Fitting a small helical binder to the repressor AseR

The site considered here on AseR, a bacterial helix-turn-helix transcriptional repressor, poses a problem of mixed chemistry. Its helices present leucines, isoleucines and aromatic rings, interspersed with charged and polar side chains. A binder has to cover the oily parts while leaving the polar groups either water or a suitable partner.

The target sequence is: MGDTEKLARIFKALSVETRVRMIELLKRRPFCVNALARALEITPAAVSQHLRVLRGADIVKADKQGYYVHYQVKEETLADWNRTAKSLLEMNE

The starting design, a 77-residue minibinder, is: SQEEKDERTIRELAADAEEAGVDAAGIIAMSTREKRRKLRSLFERVQAGGFFSLSFPEASAYFFLLYLALVERRRRQ

A model of the two together, with the target as the first chain:
Amino acid sequence: MGDTEKLARIFKALSVETRVRMIELLKRRPFCVNALARALEITPAAVSQHLRVLRGADIVKADKQGYYVHYQVKEETLADWNRTAKSLLEMNE
Amino acid sequence: SQEEKDERTIRELAADAEEAGVDAAGIIAMSTREKRRKLRSLFERVQAGGFFSLSFPEASAYFFLLYLALVERRRRQ
């Protein structure tokens, strides 16, 4: 998948405020679905739908610990786009 | 064509940006120089205070500007 397609997925994932709040929580520490649902005051089903979008954009990853799945931010994804932004801004031509 | 696909995607992302409170039409109308100045301003804030120092509309504008810049770079290759 090309860079523009990857970035479009990231943009779409971040265009919903609830998903941005979810990422902010996940940046601090990993959460399971039920803990996210409690923190965001939405249903676990809604959390699962949001997480599916965030995983598709490569923003979060699942970490299985026995029977529980915890989610966390993929720091590489955000760092890659910061480096891309820096590169684009350093181009003069 | 790829150009038609790019324009369709830009329209979709612009609609999403407008929903986030961003003047996407205004951004599209900017010159390349103006877009780069705005992208640099947002990038510098991210470097200084982290991505979450941006408000929700500012984050949307940041990624929209980044997308437009990336399309332009690809077209020059």

All structures and effects described here come from comparing computed predictions, and none is measured. Each variant is built on the best design so far, called the reference, and compared with it.

The first variant, Y62F + F63I, alters the binder's fourth helix. Tyr62 only grazes target Asn82 and Ala85, while Phe63 lies against target Leu7, Ile10, Phe11 and Leu14. Predicted binding is much weaker. Phe62 remains marginal, and Ile63 keeps Phe11 and Leu14 but loses Leu7 and Ile10. The smaller, branched side chain probably covers this hydrophobic patch less well, though the missing hydroxyl at position 62 may also matter.

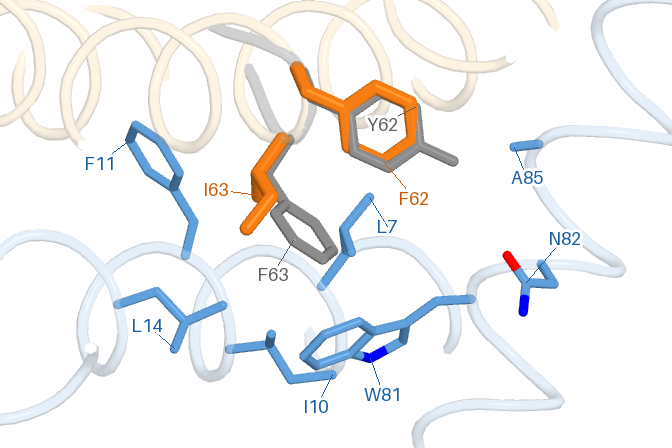
Y62F + F63I near target Leu7, Ile10, Phe11, Leu14 and Ala85, with old side chains in gray, new ones in orange and target residues in blue. Throughout, dashed lines are the polar contacts of just the one model drawn; the text counts only contacts that most of the models share.

In V46E + F64M, binder Val46 starts at the fringe of target Asn82, and Phe64 rests on target Phe11. The pair comes out behind in the prediction. Both new residues keep similar contacts, but binder Phe52 loses target Glu24 and Lys27, and binder Leu13 loses target Ala8. The cost could lie in the added charge, the lost ring or these indirect shifts.

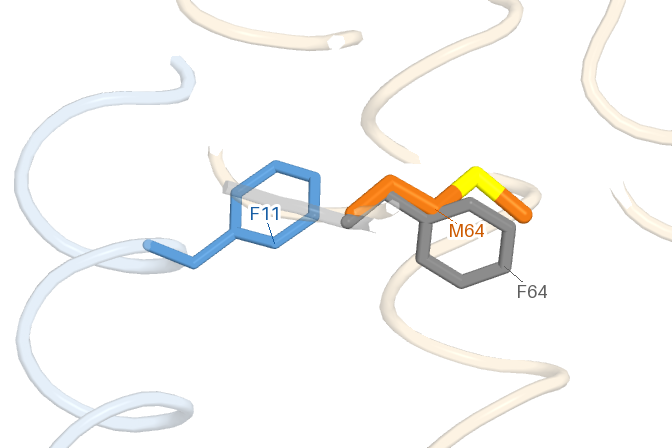
F64M beside target Phe11.

F52V + L66V shrinks two binder residues: Phe52, in a loop against target Ile23, Glu24 and Lys27, and Leu66, which meets target Leu7, Trp81 and Ala85. The modelled interaction gets weaker. Val52 reaches only Glu24, Val66 touches Leu7 and Phe11, and binder Phe63 slips off target Leu7 and Ile10. Valine seems too short at one or both positions.

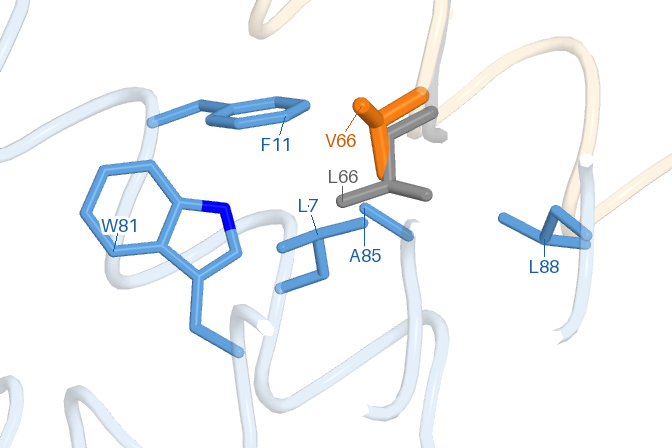
L66V among target Leu7, Phe11, Trp81, Ala85 and Leu88.

F51I changes the neighboring loop residue, whose ring touches target Leu14. Predicted binding is about the same, and the starting design remains the reference. Ile51 has no lasting contact with the target, which suggests that the ring's contact with Leu14 contributes little.

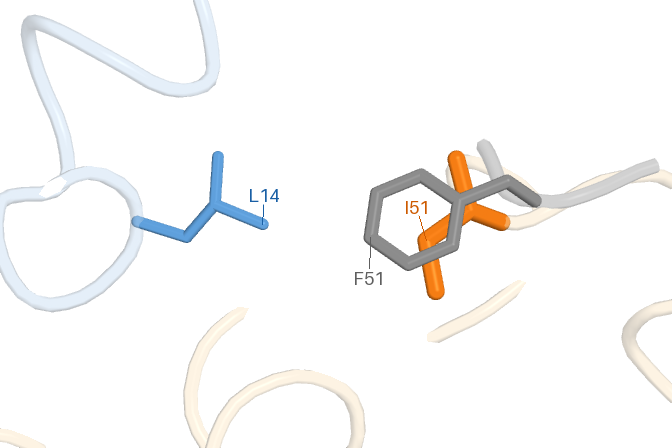
F51I with target Leu14.

F51L + A69L replaces the same ring and enlarges Ala69, a fourth-helix residue that scarcely reaches target Leu88. This variant is expected to enhance affinity and becomes the reference, carrying both substitutions forward. Leu51 meets target Trp81 in place of Leu14, and Leu69 settles against Leu88. Either new hydrophobic contact could explain the gain, as neither substitution is tested alone. Binder Val71 also picks up target Thr4.

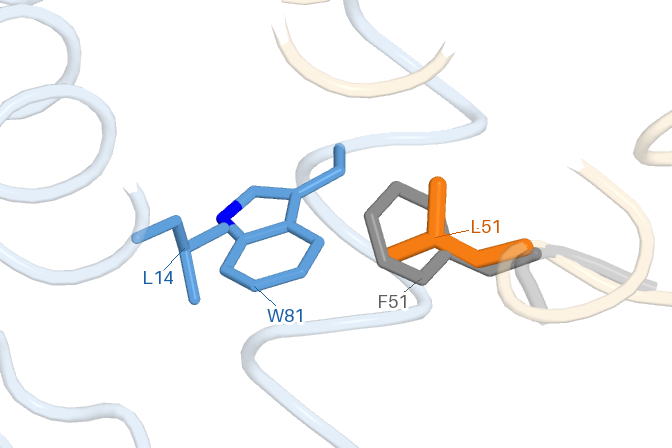
F51L with target Leu14 and Trp81.

Q47T + F64V concerns two light contacts in the new reference, those of binder Gln47 with target Asn82 and binder Phe64 with target Phe11. The variant comes out far behind in the prediction. Thr47 has no steady partner, yet Val64 sits against Phe11 and other contacts appear nearby, so the contacts do not explain the drop. One possibility is that threonine and valine, both branched close to the backbone, suit these helices poorly.

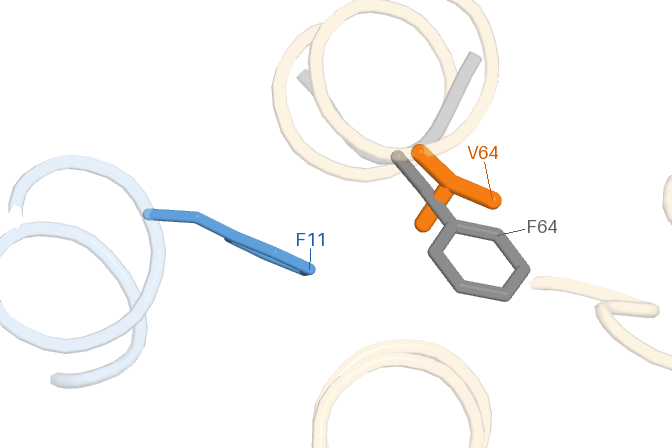
F64V next to target Phe11.

F56I acts near the start of the fourth helix, where Phe56 spreads across target Ser15, Val16, Glu17 and Val20. The modelled interaction gets much weaker. Ile56 retains only Glu17 and Val20, and binder loop residues Leu51 and Phe52 lose target Trp81 and Val20, respectively. A broad, flat ring probably both covers this stretch and helps seat the adjacent loop.

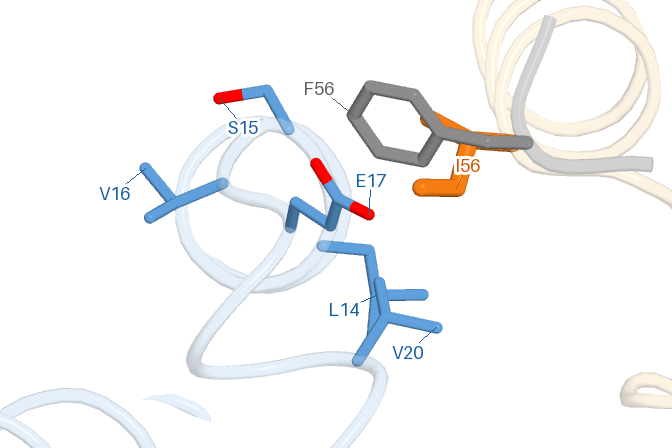
F56I alongside target Ser15, Val16, Glu17 and Val20.

Next is L13Y + R36K. Leu13, in the binder's first helix, contacts target Ala8, Phe11 and Lys12. Arg36, in the third, hydrogen bonds to target Asn92 and the backbone of Leu88 and Met91. The pair is expected to reduce affinity.

Tyr13 keeps the leucine's partners and adds a hydrogen bond to the Ala8 backbone. Lys36 bonds to the backbone of target Leu89 and Met91 and forms a salt bridge with Glu93. Meanwhile, binder Tyr67 and Val71 lose target Ala8 and Thr4, respectively. New polar contacts must compete with water and may not repay that lost packing.

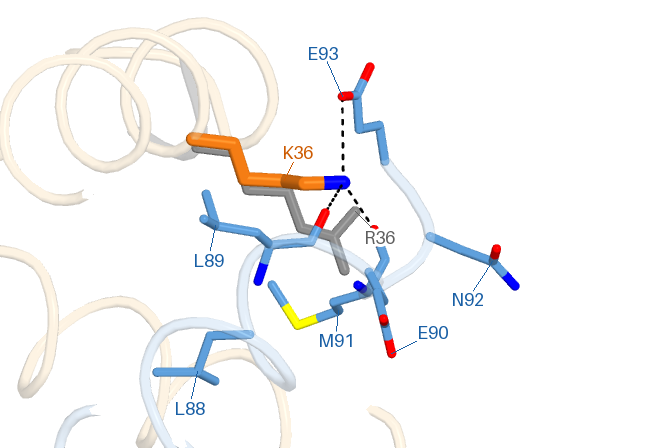
R36K by the target's tail, from Leu88 to Glu93.

In S60Y + L66I, binder Ser60 initially just brushes target Phe11, while Leu66 lies against target Leu7 and Ala85. Predicted binding is far weaker. Tyr60 now engages Phe11 and Ile66 adds target Leu88, but binder Leu13, Asp16 and Leu51 lose their respective contacts with target Lys12, Phe11 and Trp81. The bulky tyrosine may displace its neighbors, although the branching of isoleucine could also be responsible.

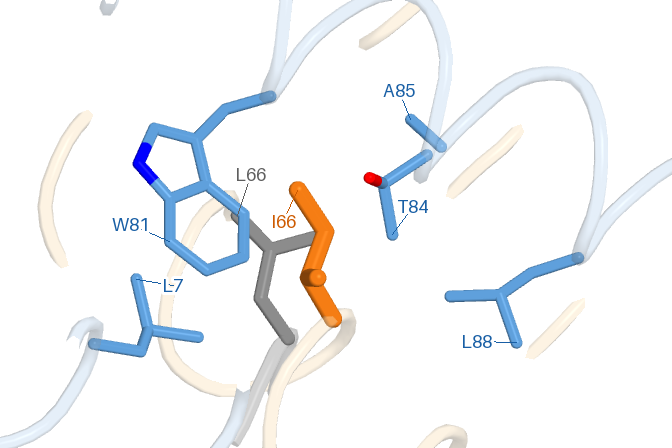
L66I among target Leu7, Trp81, Thr84, Ala85 and Leu88.

R74W replaces an arginine near the binder's C-terminus that hydrogen bonds to target Thr4. It is expected to reduce affinity greatly. Trp74 finds no stable contact, and binder Val71 also loses Thr4. A flexible hydrogen bond donor appears to suit this polar edge better than a large, rigid ring.

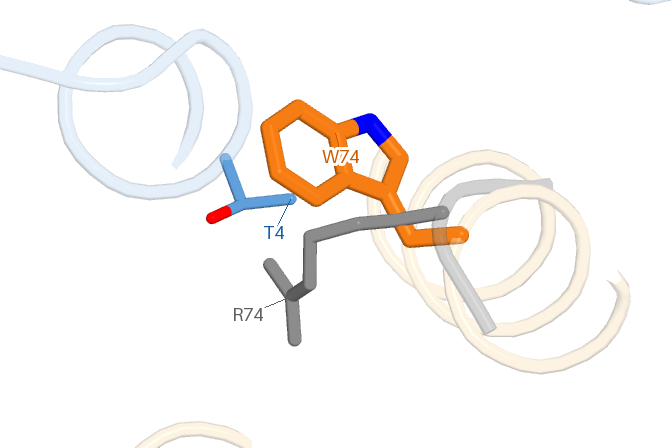
R74W with target Thr4.

F63V on its own removes a ring that, in this reference, touches target Leu7, Ile10, Phe11, Leu14 and Trp81. The modelled interaction gets weaker. Val63 reaches only Leu7 and Phe11, and binder Leu66 loses Leu7. This isolated substitution supports the idea that the patch needs a side chain large enough to span it.

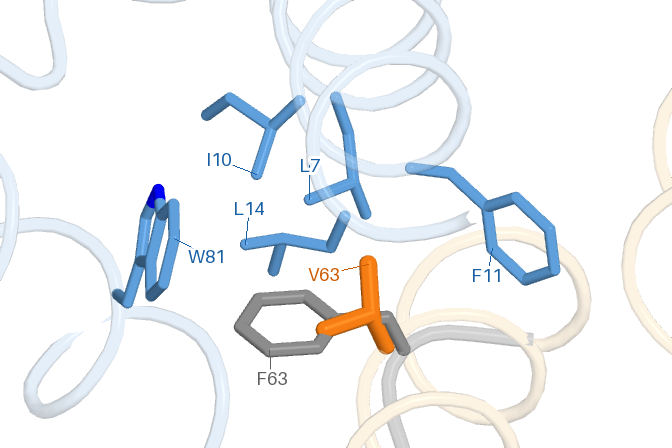
F63V amid target Leu7, Ile10, Phe11, Leu14 and Trp81.

A17Y enlarges a first-helix alanine that sits just within reach of target Phe11. It comes out behind in the prediction. Tyr17 contacts target Phe11 and Ser15 and hydrogen bonds to the Phe11 backbone. Other contacts rearrange: binder Leu66 and Tyr67 gain Phe11, but Asp16 loses it, and binder Leu13 and Phe63 lose target Ala8 and Leu7. The ring may be crowding an already occupied area.

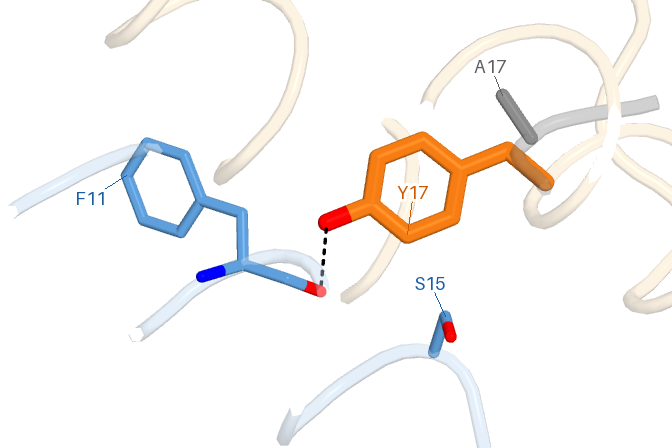
A17Y beside target Phe11 and Ser15.

L70A trims a fourth-helix leucine that lies against target Asp3 and Thr4. Predicted binding is stronger, and L70A joins F51L + A69L in the reference. Ala70 contacts target Leu88, as does binder Leu66, while binder Ala17 closes on target Phe11. Taking an oily side chain away from polar neighbors plausibly lets the helix settle better, even though binder Asp16 and Phe63 give up target Ser15 and Leu7.

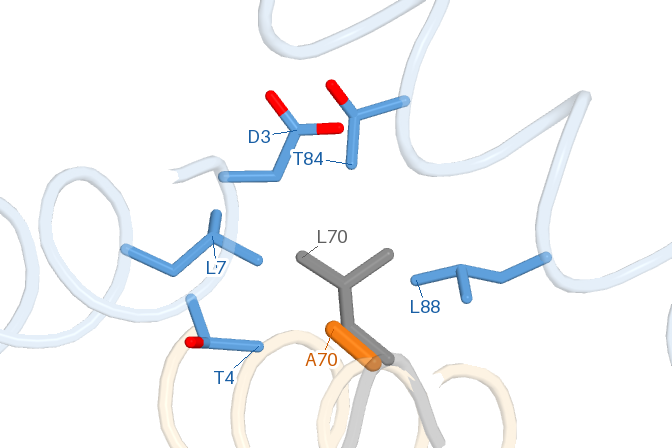
L70A with target Asp3, Thr4, Leu7, Thr84 and Leu88.

F43E + F56H makes two binder positions more polar. Phe43, in the third helix, covers target Ala85, Lys86 and Leu89, and Phe56 covers target Ser15 through Glu17 and Val20. The modelled interaction gets far weaker. Glu43 keeps only Leu89, while His56 touches Glu17 and hydrogen bonds to the Ser15 backbone. That bond apparently cannot replace the lost nonpolar coverage, though each substitution's share is unknown.

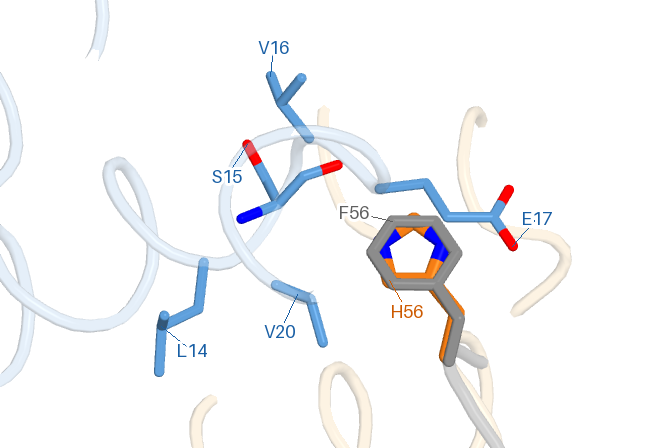
F56H near target Ser15, Val16, Glu17 and Val20.

L39F + F63V adds a ring at binder Leu39, which touches target Leu89, and removes the one now lying against target Ile10, Phe11, Leu14 and Trp81. Predicted binding is weaker. Phe39 extends to target Ala85, but Val63 holds only Phe11 and Trp81. The result resembles F63V alone, suggesting that extra bulk at position 39 does not make up for the gap at 63.

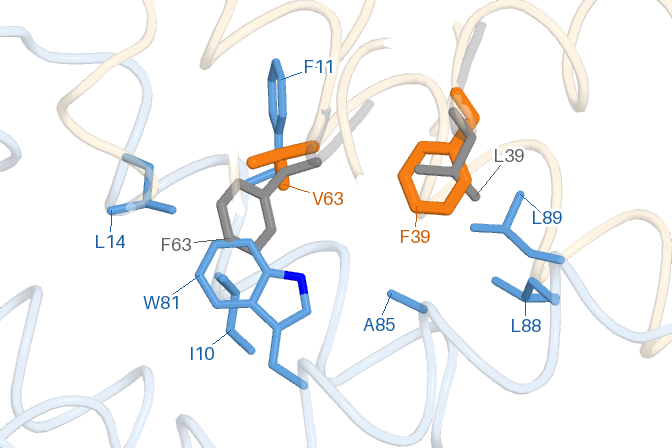
L39F + F63V with target Ile10, Phe11, Leu14, Trp81, Ala85 and Leu89.

L39V + L69Y changes the binder leucines facing target Leu89 and Leu88, respectively. The variant comes out roughly level in the prediction and is not kept. Each new residue retains its partner. Binder Arg36 gains contacts with target Leu89 and Glu93, while binder Leu66 loses Leu88 and Arg73 loses its hydrogen bond to target Ser87. These positions may tolerate different sizes, or the gains and losses may cancel.

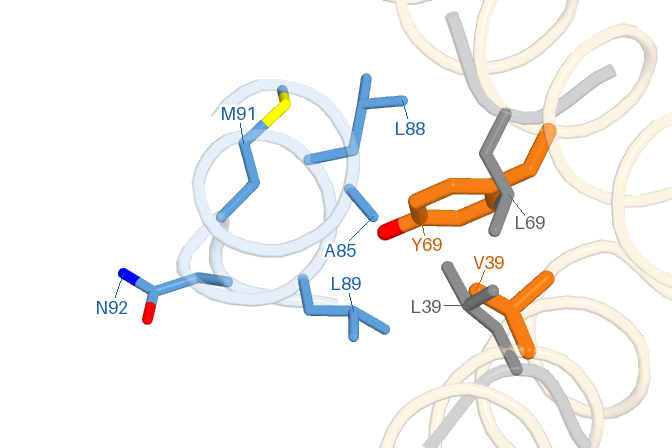
L39V + L69Y by target Ala85, Leu88, Leu89 and Met91.

L13A + Q47L shortens binder Leu13, which meets target Ala8, Phe11 and Lys12, and replaces Gln47, which skims target Asn82 and Lys86. Expected affinity is essentially unchanged, so the reference stays. Ala13 keeps only Phe11, Leu47 has no persistent contact, and the salt bridge from binder Glu12 to target Lys12 disappears. These contacts may be of modest value, or new ones made by binder Arg36 and Arg74 may offset their loss.

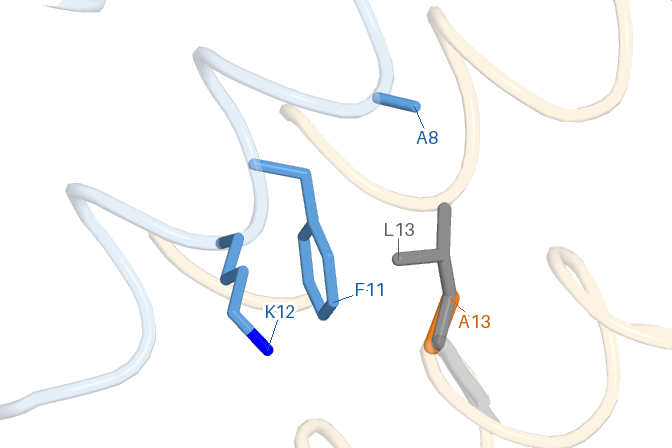
L13A with target Ala8, Phe11 and Lys12.

F56Y + Y67N adds a hydroxyl to the ring over target Ser15 through Glu17 and Val20, and replaces binder Tyr67, which lies along target Thr4, Leu7 and Ala8. The pair is expected to reduce affinity. Tyr56 keeps the ring's contacts and hydrogen bonds to the backbone of Ser15 and Val16. Asn67 bonds to the backbone of Leu7 and Ala8 but nestles only against Leu7. Losing the ring at 67 is a plausible cause, though burying a hydroxyl at 56 could also carry a cost.

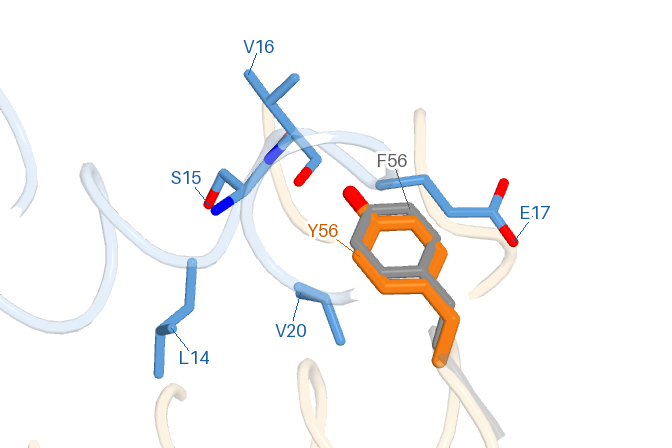
F56Y alongside target Ser15, Val16, Glu17 and Val20.

The best design overall carries F51L + A69L + L70A. Its predicted binding is much stronger than the starting design's, and its interface is modelled with confidence.

Its sequence is: SQEEKDERTIRELAADAEEAGVDAAGIIAMSTREKRRKLRSLFERVQAGGLFSLSFPEASAYFFLLYLLAVERRRRQ

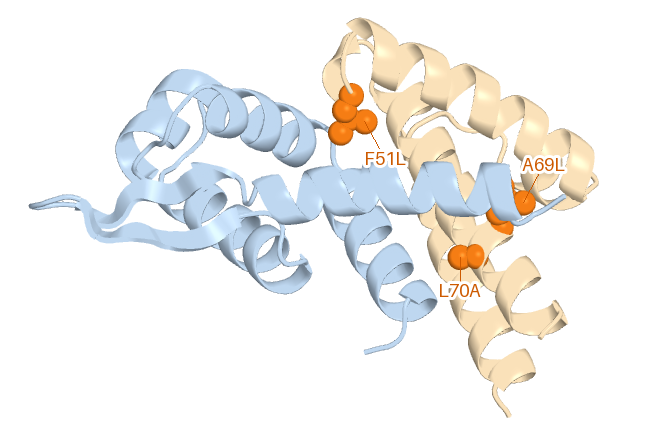
The final complex, with the target in pale blue, the binder in pale orange and the side chains of F51L + A69L + L70A as orange spheres.

For this target, the predictions favor broad hydrophobic coverage with carefully sized side chains. The clearest cases are binder Phe56, over target Ser15 through Glu17 and Val20, and binder Phe63, among target Ile10, Phe11, Leu14 and Trp81. They also favor keeping binder Phe43, Phe52, Phe64, Leu66 and Tyr67, though that evidence comes only from paired substitutions. Leucines at binder positions 51 and 69, facing target Trp81 and Leu88, are favored together. Position 70 does better with a small alanine, and position 74 with an arginine that can hydrogen bond to target Thr4.

The predictions argue against trading the interface rings at 56 and 63 for short, branched side chains, crowding target Phe11 with extra tyrosines, or putting tryptophan at the polar edge by Thr4. Added hydrogen bonds are no assurance of stronger predicted binding when the packing around them is lost.